The binder covers a surface on an AraC effector-binding domain-containing protein from Donghicola, where helices rich in aromatic side chains meet several strands and a long loop. The starting design has three helices. The first lies along this surface, while the second and third touch its flanks.

Target sequence: MSDVTITEKPAMTLVGMHHRGPYPEMGGVYQKVAGIISEQGLWPQIQGAIGAAWDNPDLVAAADLRSFAGFHVADDFDAPEGLDLLHLQGGEHAELLHIGPYEGLRSVYGYLMGDWFPKSGRQHADAPTYEVYLNDPTTTAPADLKTLICAPLAA

Starting design: DEKIIKAAAQAVFLIFRFSKDKEEAARGFIELAKQLPPEVVKRILDAVKEHYPEIFEIILRELYKR

The two are predicted to dock like this:
């Protein structure tokens, strides 16, 4: 388990789709996004997957959860019809590296939001927390998957 | 290209992560695979067989429904 670090991050642009509803429905959203990327021949312009979420599922009803199924692209990327752009602002972020299967992410969020934030003296910005998927799952065992959790901090 | 394989594979495994059950995960993979180059599908499917054998078996079962 990595420590939480505070890092100055650059702004980023995501292409993808917004979703409102239970997070398990995001699989279908990623399927739609990836389908359009494939049909339009856009995979060469994709730098990697980044998912964003605005709401804590412990505090917000499942039907009202807000998320974005996204992929990191260049700042000058033109989104094709059917996809949205999401601009992630730069600035200070609390970062926590998870190494392991995706099932472990719930406890990582539990620690970050339930333990670290209350003790930190810092506040979450009015912007989504996002997950950066760092390695290639075709060559990486689930125990070695790296997912960087990034929570933007209020000034 | 390895970057294309990485990004497409991340999409597949996010479909798996965010599916309600293994049947939904398998159907999601099958639908996306129709839109991917065969060499990319093969690389991803080899990893699914190795790391998600239950989903892999469901994928095979769904393909044999024809």
């Amino acid at each position: 388990m990595s420590d939480v670090t505070i890092t100055e991050k650059p702004a980023m642009t995501l292409v993808g789709m917004h979703h409102r509803g239970p997070y398990p429905e995001m699989g279908g959203v990623y399927q739609k996004v990836a389908g359009i990327i494939s049909e339009q021949g856009l995979w060469p312009q994709i730098q990697g997957a980044i998912g964003a979420a605005w709401d804590n599922p412990d505090l917000v009803a499942a039907a009202d959860l807000r998320s974005f199924a996204g992929f990191h692209v260049a700042d000058d990327f033109d989104a094709p019809e059917g996809l949205d752009l999401l601009h992630l602002q730069g600035g200070e972020h609390a970062e926590l590296l998870h190494i392991g299967p995706y099932e472990g992410l719930r406890s990582v969020y539990g620690y970050l939001m339930g333990d670290w934030f209350p003790k930190s003296g810092r506040q979450h910005a009015d912007a989504p927390t996002y997950e950066v998927y760092l390695n290639d799952p075709t060559t990486t065992a689930p125990a070695d998957l790296k997912t960087l959790i990034c929570a933007p901090l209020a000034a | 290209d390895e970057k294309i394989i990485k990004a497409a594979a991340q999409a597949v495994f996010l479909i798996f992560r965010f599916s309600k059950d293994k049947e939904e995960a398998a159907r999601g993979f099958i639908e996306l695979a129709k839109q991917l180059p065969p060499e990319v599908v093969k690389r991803i499917l080899d990893a699914v067989k190795e790391h998600y054998p239950e989903i892999f078996e469901i994928i095979l079962r769904e393909l044999y429904k024809r």

All structures and effects on binding described here come from computational prediction, and none has been measured. Each design is made from, and compared with, the best one so far, called the template. Changes always refer to the binder.

## Design 1: positions 14 and 18

With L14F and F18T, both in the first helix, predicted binding is much weaker. The binder's Phe14 retains leucine's contacts with target Tyr30 and Tyr133 and adds Met26 and Gly51. At position 18, phenylalanine rests against target Met26 and Tyr30, whereas threonine reaches only Met26. Uncovering the tyrosine ring is a plausible cost, although the two changes are not separated. The starting design remains the template.

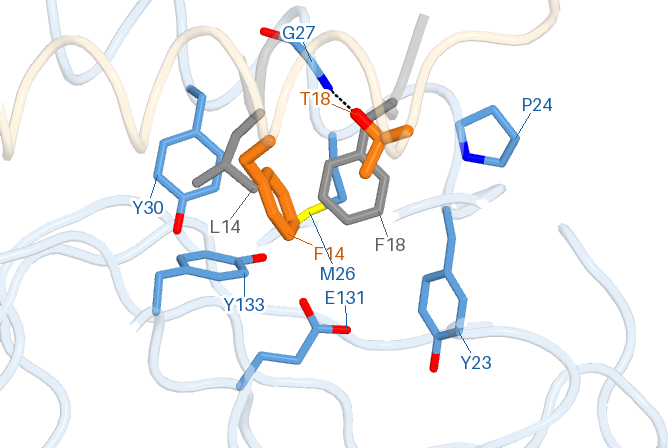
L14F and F18T near target Met26, Tyr30 and Tyr133, with old side chains in gray, new ones in orange and target residues in blue. These views use one predicted model apiece and draw its polar contacts as dashes; the discussion ignores those that don't recur across predictions.

## Design 2: positions 10 and 35

The pair Q10Y and Q35K comes out ahead in the prediction. In the first helix, Gln10 hydrogen-bonds to the target backbone at Ala49, Tyr133 and Asn135. Tyrosine keeps only the Tyr133 bond but adds packing against Gly48 and Tyr133. In the second helix, Lys35 preserves the contacts with target Gly35 and Ser38 and forms a salt bridge with Glu39, which neutral glutamine cannot do. Either could account for the gain, and both enter the template.

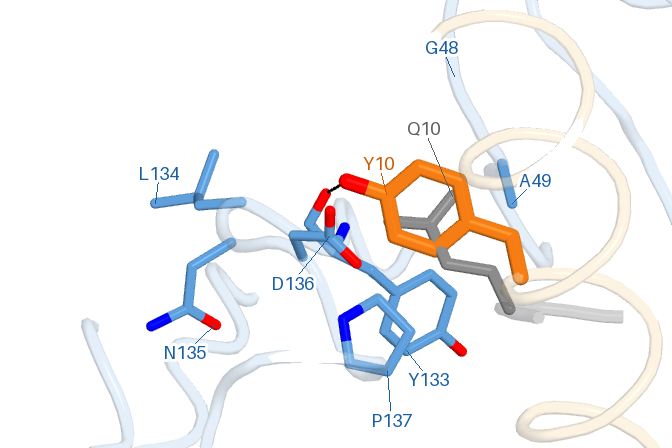
Q10Y beside target Gly48, Ala49, Tyr133 and Pro137.

## Design 3: positions 9, 18 and 24

Combining A9I, F18S and E24K is expected to hurt considerably. The binder's Ile9 presses on target Pro137 and Thr138, which alanine only grazes, and Lys24 gives up a marginal contact with target Pro24. Ser18, like threonine before it, touches target Met26 but loses Tyr30. The repetition suggests that a small polar residue is inadequate here, though crowding at position 9 may contribute. The template is unchanged.

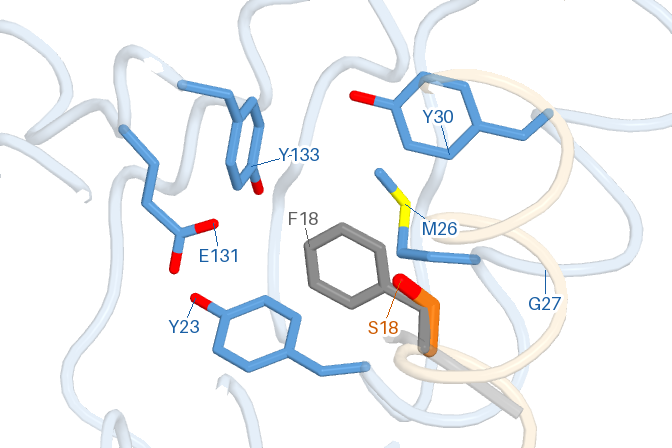
F18S among target Tyr23, Met26, Gly27 and Tyr30.

## Design 4: positions 13, 14 and 31

Together, F13Y, L14F and E31L are predicted to be harmless but bring no clear gain, and are not retained. The binder's Tyr13 extends from target Pro137 to Tyr102, Tyr133 and Leu145, while Phe14 adds Ala49, Ile50 and Glu131. Leu31, in the second helix, meets target Gln31 as glutamate does. More contact evidently need not mean stronger predicted binding. Since L14F is tolerated here, F18T becomes the likelier cause of the loss in design 1.

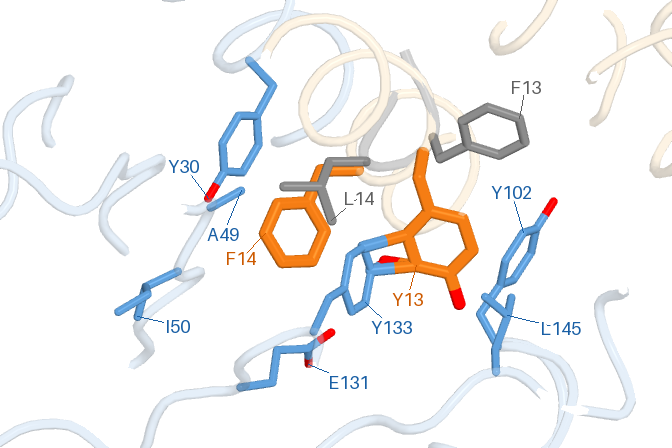
L14F and F13Y with target Tyr30, Ala49, Tyr102, Tyr133 and Leu145.

## Design 5: positions 12 and 13

V12T with F13L gives a poorer predicted binder, and the template stands. Neither valine nor threonine at position 12 has a stable contact with the target. The binder's Leu13 keeps target Pro137 and adds Tyr102 and Leu145, so the contacts do not explain the decline. An aromatic ring may suit the proline better, or the polar threonine may disturb the binder's own packing.

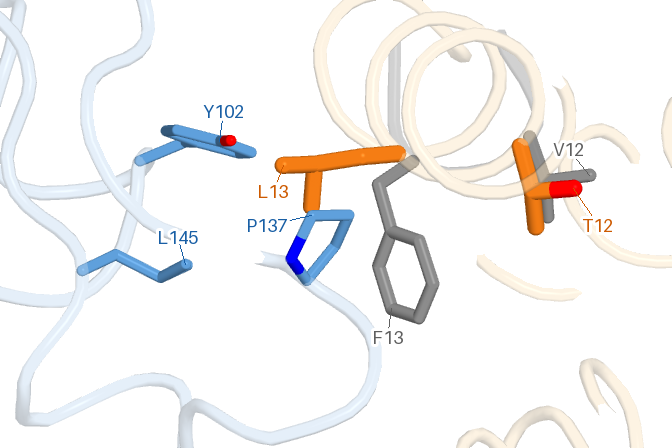
F13L and V12T, shown with target Tyr102, Pro137 and Leu145.

## Design 6: positions 7, 10 and 50

Predicted binding is stronger with A7L, Y10Q and E50V. The binder's Leu7 keeps alanine's contacts with target Trp43 and Ile46 and also reaches Gly48. The restored Gln10 hydrogen-bonds to the target backbone at Tyr133 and Asn135. In the third helix, Val50 lies against target Pro142, where glutamate has no lasting contact. Nonpolar side chains on nonpolar patches and an amide against exposed backbone are all sensible pairings, but their shares of the gain are unknown. All three join Lys35 in the new template.

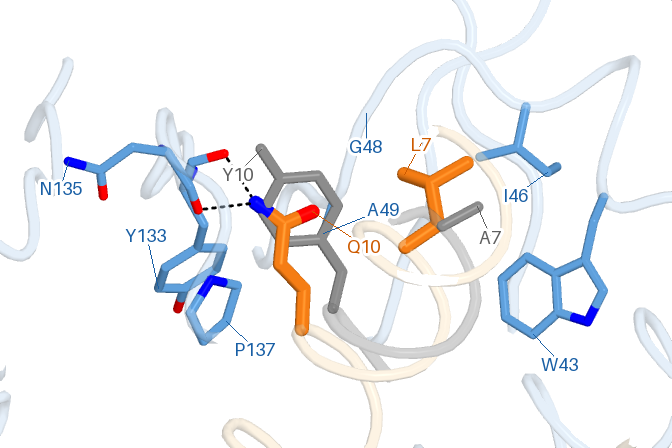
Y10Q and A7L with target Trp43, Ile46, Gly48, Tyr133 and Asn135.

## Design 7: positions 18, 31 and 35

The set F18L, E31S and K35N comes out behind in the prediction and is dropped. The binder's Leu18 preserves the contacts with target Met26, Gly27 and Tyr30, and Ser31 gains a hydrogen bond to target Gln31. Asn35, short and uncharged, loses the salt bridge to target Glu39 and only brushes that helix. This is the most visible loss, although leucine may also cover Tyr30 less well than a ring does.

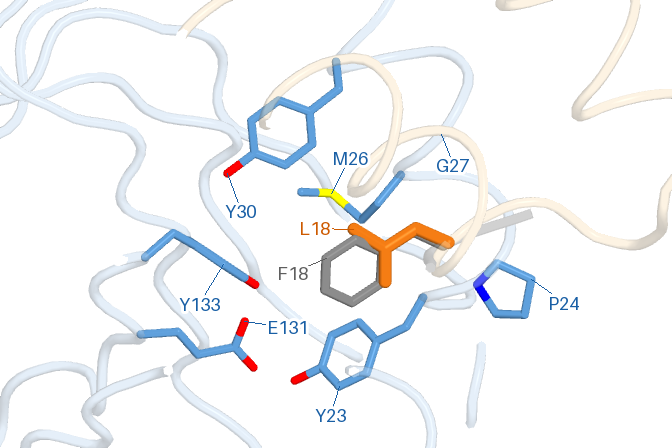
F18L beside target Met26, Gly27 and Tyr30.

## Design 8: positions 17, 31 and 32

R17K, E31L and L32W make a far poorer predicted binder, so none is kept. Like arginine, the binder's Lys17 contacts target Tyr102 and pairs with Glu131. Leu31 hardly reaches target Gln31, while Trp32 adds target Trp43 to leucine's contact with Ala34. These differences do not readily explain so large a drop. Lysine may imitate the flat, branched guanidinium group poorly, or tryptophan may be too bulky to let the second helix settle.

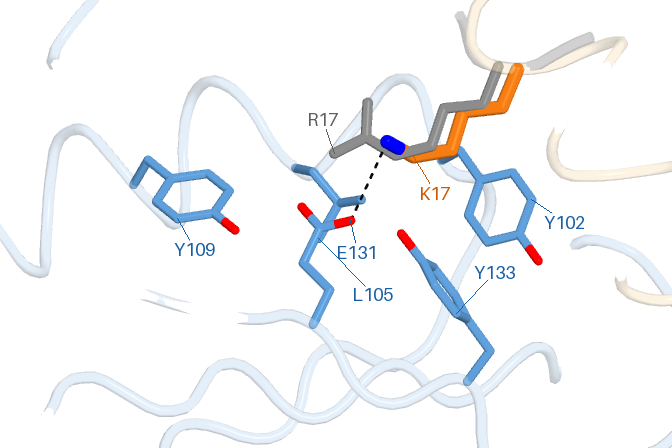
R17K with target Tyr102, Leu105 and Glu131.

## Design 9: positions 11 and 43

A11V together with R43Y is predicted to be harmful, and the template stays. The binder's Ala11 sits lightly against target Ala34, Trp43 and Phe71, whereas valine packs against Tyr30, Ala34 and Phe71. In the third helix, Tyr43 loses arginine's faint contacts with target Thr138 and Thr139. Valine may overfill a tight space, and branching near the backbone also makes it less suited to a helix than alanine.

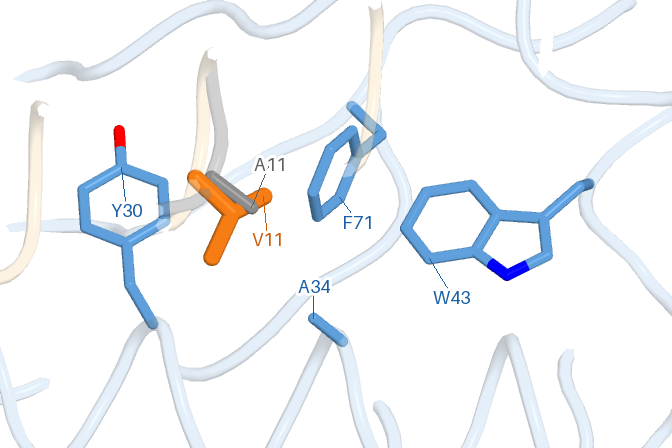
A11V among target Tyr30, Ala34, Trp43 and Phe71.

## Design 10: positions 14, 15 and 35

Introducing L14V, I15N and K35G leaves predicted binding much weaker, and all are discarded. The binder's Val14 still touches target Tyr30 and Tyr133. Asn15, however, trades isoleucine's packing on target Tyr30 and Gln31 for Gly27, and Gly35 has no persistent target contact. Hydrophobic cover and the Glu39 salt bridge thus disappear together, and glycine may also loosen the second helix.

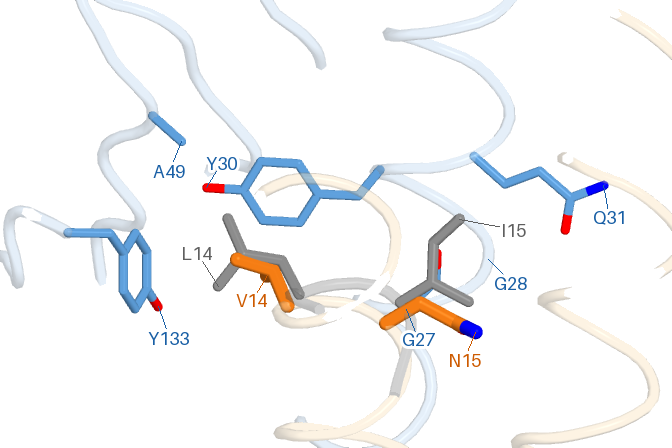
L14V and I15N near target Gly27, Tyr30, Gln31 and Tyr133.

## Design 11: positions 7 and 10

L7A with Q10M comes out level in the prediction, leaving the template in place. The binder's Ala7 loses target Gly48 but keeps Trp43 and Ile46, and Ala8 and Ala11 now pack against Trp43 too. Met10 cannot reproduce glutamine's hydrogen bonds, but lies against target Ala49, Tyr133 and Pro137. Nonpolar packing appears able to substitute for those bonds, at least in this combination.

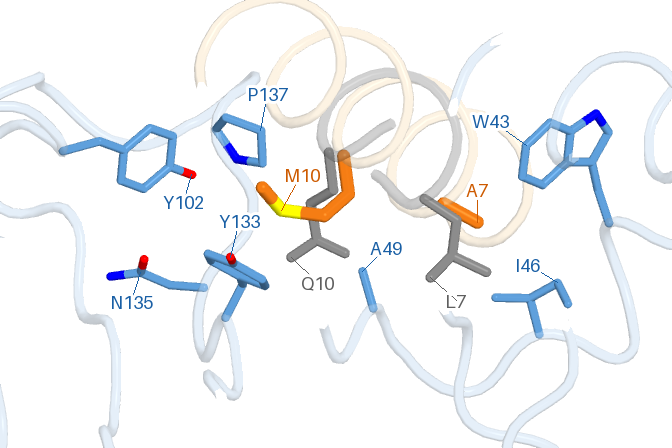
Q10M and L7A with target Trp43, Ile46, Ala49, Tyr133 and Pro137.

## Design 12: positions 7 and 14

The changes L7Y and L14E are expected to hurt and are not adopted. The binder's Tyr7 retains leucine's partners and adds a hydrogen bond to the backbone of target Gln47. Glu14 stays against target Tyr30 and Tyr133, hydrogen-bonding to the latter, but brings a negative charge close to target Glu131. Repulsion and partial burial of that charge probably outweigh the new bonds, though the bulk of Tyr7 may also matter.

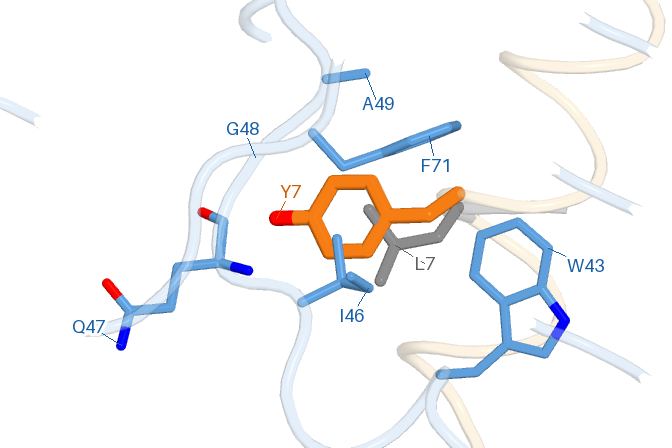
L7Y beside target Trp43, Ile46, Gln47 and Gly48.

## Design 13: positions 10, 18 and 52

With Q10A, F18K and Y52D the design falls behind in the prediction, so the template holds. The binder's Ala10 loses glutamine's hydrogen bonds without supplying methionine's packing. Lys18 keeps target Met26 and Tyr30 and gains a salt bridge with Glu131. In the loop after the third helix, Asp52 replaces a glancing contact with a like charge near target Glu103. Each change has a possible cost, including a charge in place of the ring at position 18, and the new salt bridge does not rescue the set.

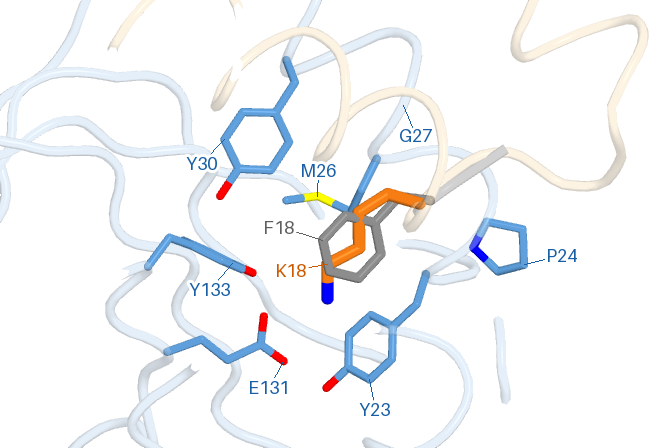
F18K with target Met26, Tyr30 and Glu131.

## Design 14: positions 6 and 43

Predicted binding is essentially unchanged by K6H and R43L, and neither is carried forward. The binder's His6 keeps target Asp136 but loses lysine's contact with Asn135 and its hydrogen bond to the Leu134 backbone. Leu43 remains at the fringe, near target Thr138. Both original side chains seem dispensable, which makes A11V the stronger suspect in design 9.

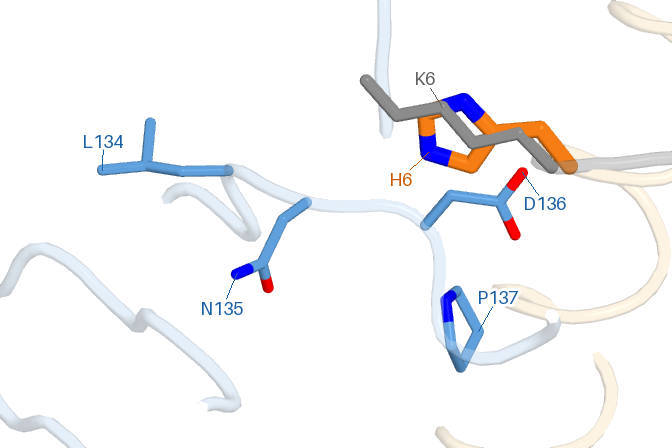
K6H alongside target Leu134, Asn135 and Asp136.

## Design 15: positions 35 and 48

K35D and V48L yield a poorer predicted binder and are set aside. The binder's Asp35 retains target Gly35 and the backbone hydrogen bond with Ser38, but cannot pair with the acidic Glu39. Position 48, in the third helix, makes no sustained target contact with either side chain. The lost salt bridge is the simplest explanation, consistent with the asparagine and glycine variants, although Leu48 could act through the binder's fold.

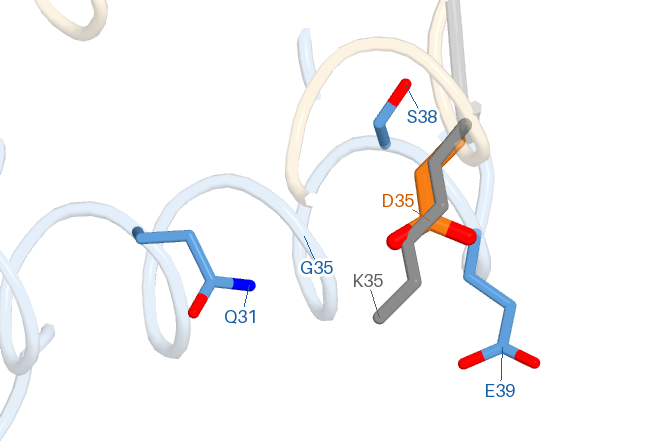
K35D near target Gly35, Ser38 and Glu39.

## Design 16: positions 7, 9 and 10

The combination of L7F, A9M and Q10Y comes out far behind in the prediction, and the template is kept. The binder's Phe7 adds target Gln47, Met9 shifts from target Pro137 to Thr138, and Tyr10 maintains the bonds to the target backbone at Tyr133 and Asn135. Tyr10 is accommodated in design 2, with alanines at positions 7 and 9, so tyrosine alone is an unlikely cause. Several bulky neighbours may together prevent the helix from seating properly.

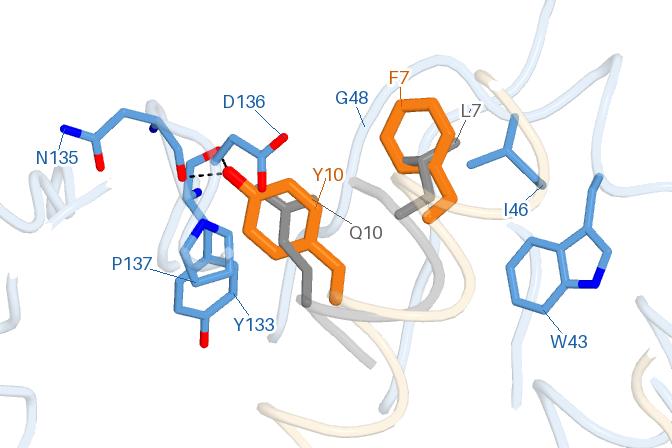
Q10Y and L7F with target Trp43, Ile46, Tyr133, Asn135 and Pro137.

## Design 17: positions 14 and 50

L14A and V50A are predicted to be harmless, without improving on the template. The binder's Ala14 keeps target Tyr30 but loses Tyr133, and Ala50 only skims target Pro142. Meanwhile, the binder's Ala8 gains target Trp43 and Ala11 gains Phe71, so a slight resettling of the helix may compensate. Neither larger side chain appears essential.

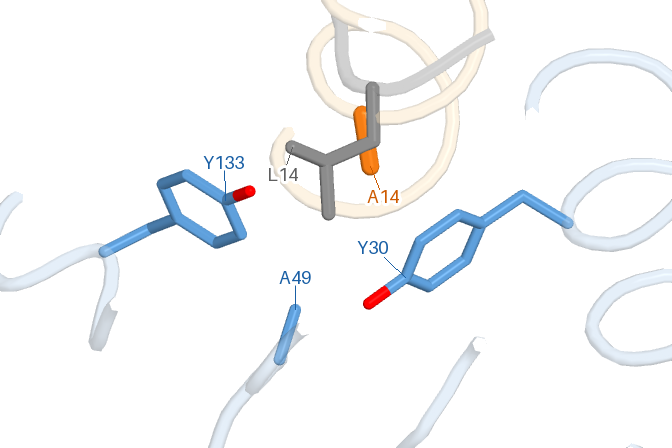
L14A with target Tyr30, Ala49 and Tyr133.

## What the target asks of a binder

The best design overall is design 6, which differs from the start by A7L, Q35K and E50V. It is a better predicted binder than the starting design, and its interface is modelled with confidence.

Final design: DEKIIKLAAQAVFLIFRFSKDKEEAARGFIELAKKLPPEVVKRILDAVKVHYPEIFEIILRELYKR

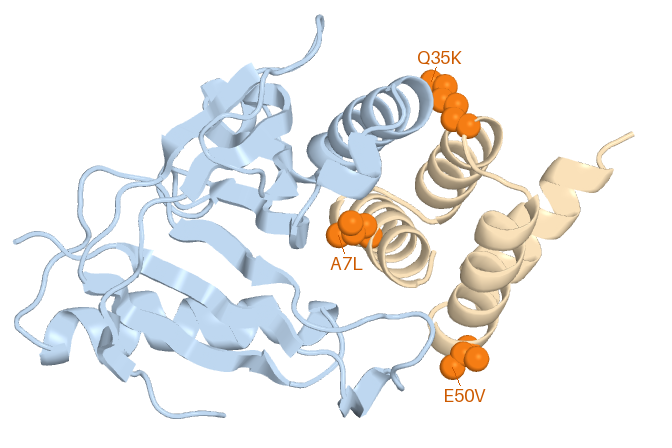
The final complex, with the target in pale blue, the binder in pale orange and the side chains that differ from the start as orange spheres.

Because every design combines changes, preferences at single positions remain inferences. The predictions favor a first helix that covers target Met26 and Tyr30 with Phe18, supported by a hydrophobic Ile15. They also favor an aromatic residue at binder position 13 against target Pro137, and retaining Arg17 opposite target Glu131. Binder position 10 suits glutamine, which bonds to the target backbone, or methionine, which packs there instead. On the second helix, the preference is for a positive charge at position 35 facing target Glu39, since every design that removes the lysine has weaker predicted binding.

Other sites are more permissive. Binder position 7 accepts leucine or alanine against target Trp43, position 14 accepts nonpolar residues from alanine to phenylalanine, and position 50 accepts valine or alanine near target Pro142. The predictions disfavor small polar residues at binder positions 15 and 18, acidic residues near target Glu39, Glu103 or Glu131, aromatic rings at position 7, and added bulk at positions 9, 11 and 32.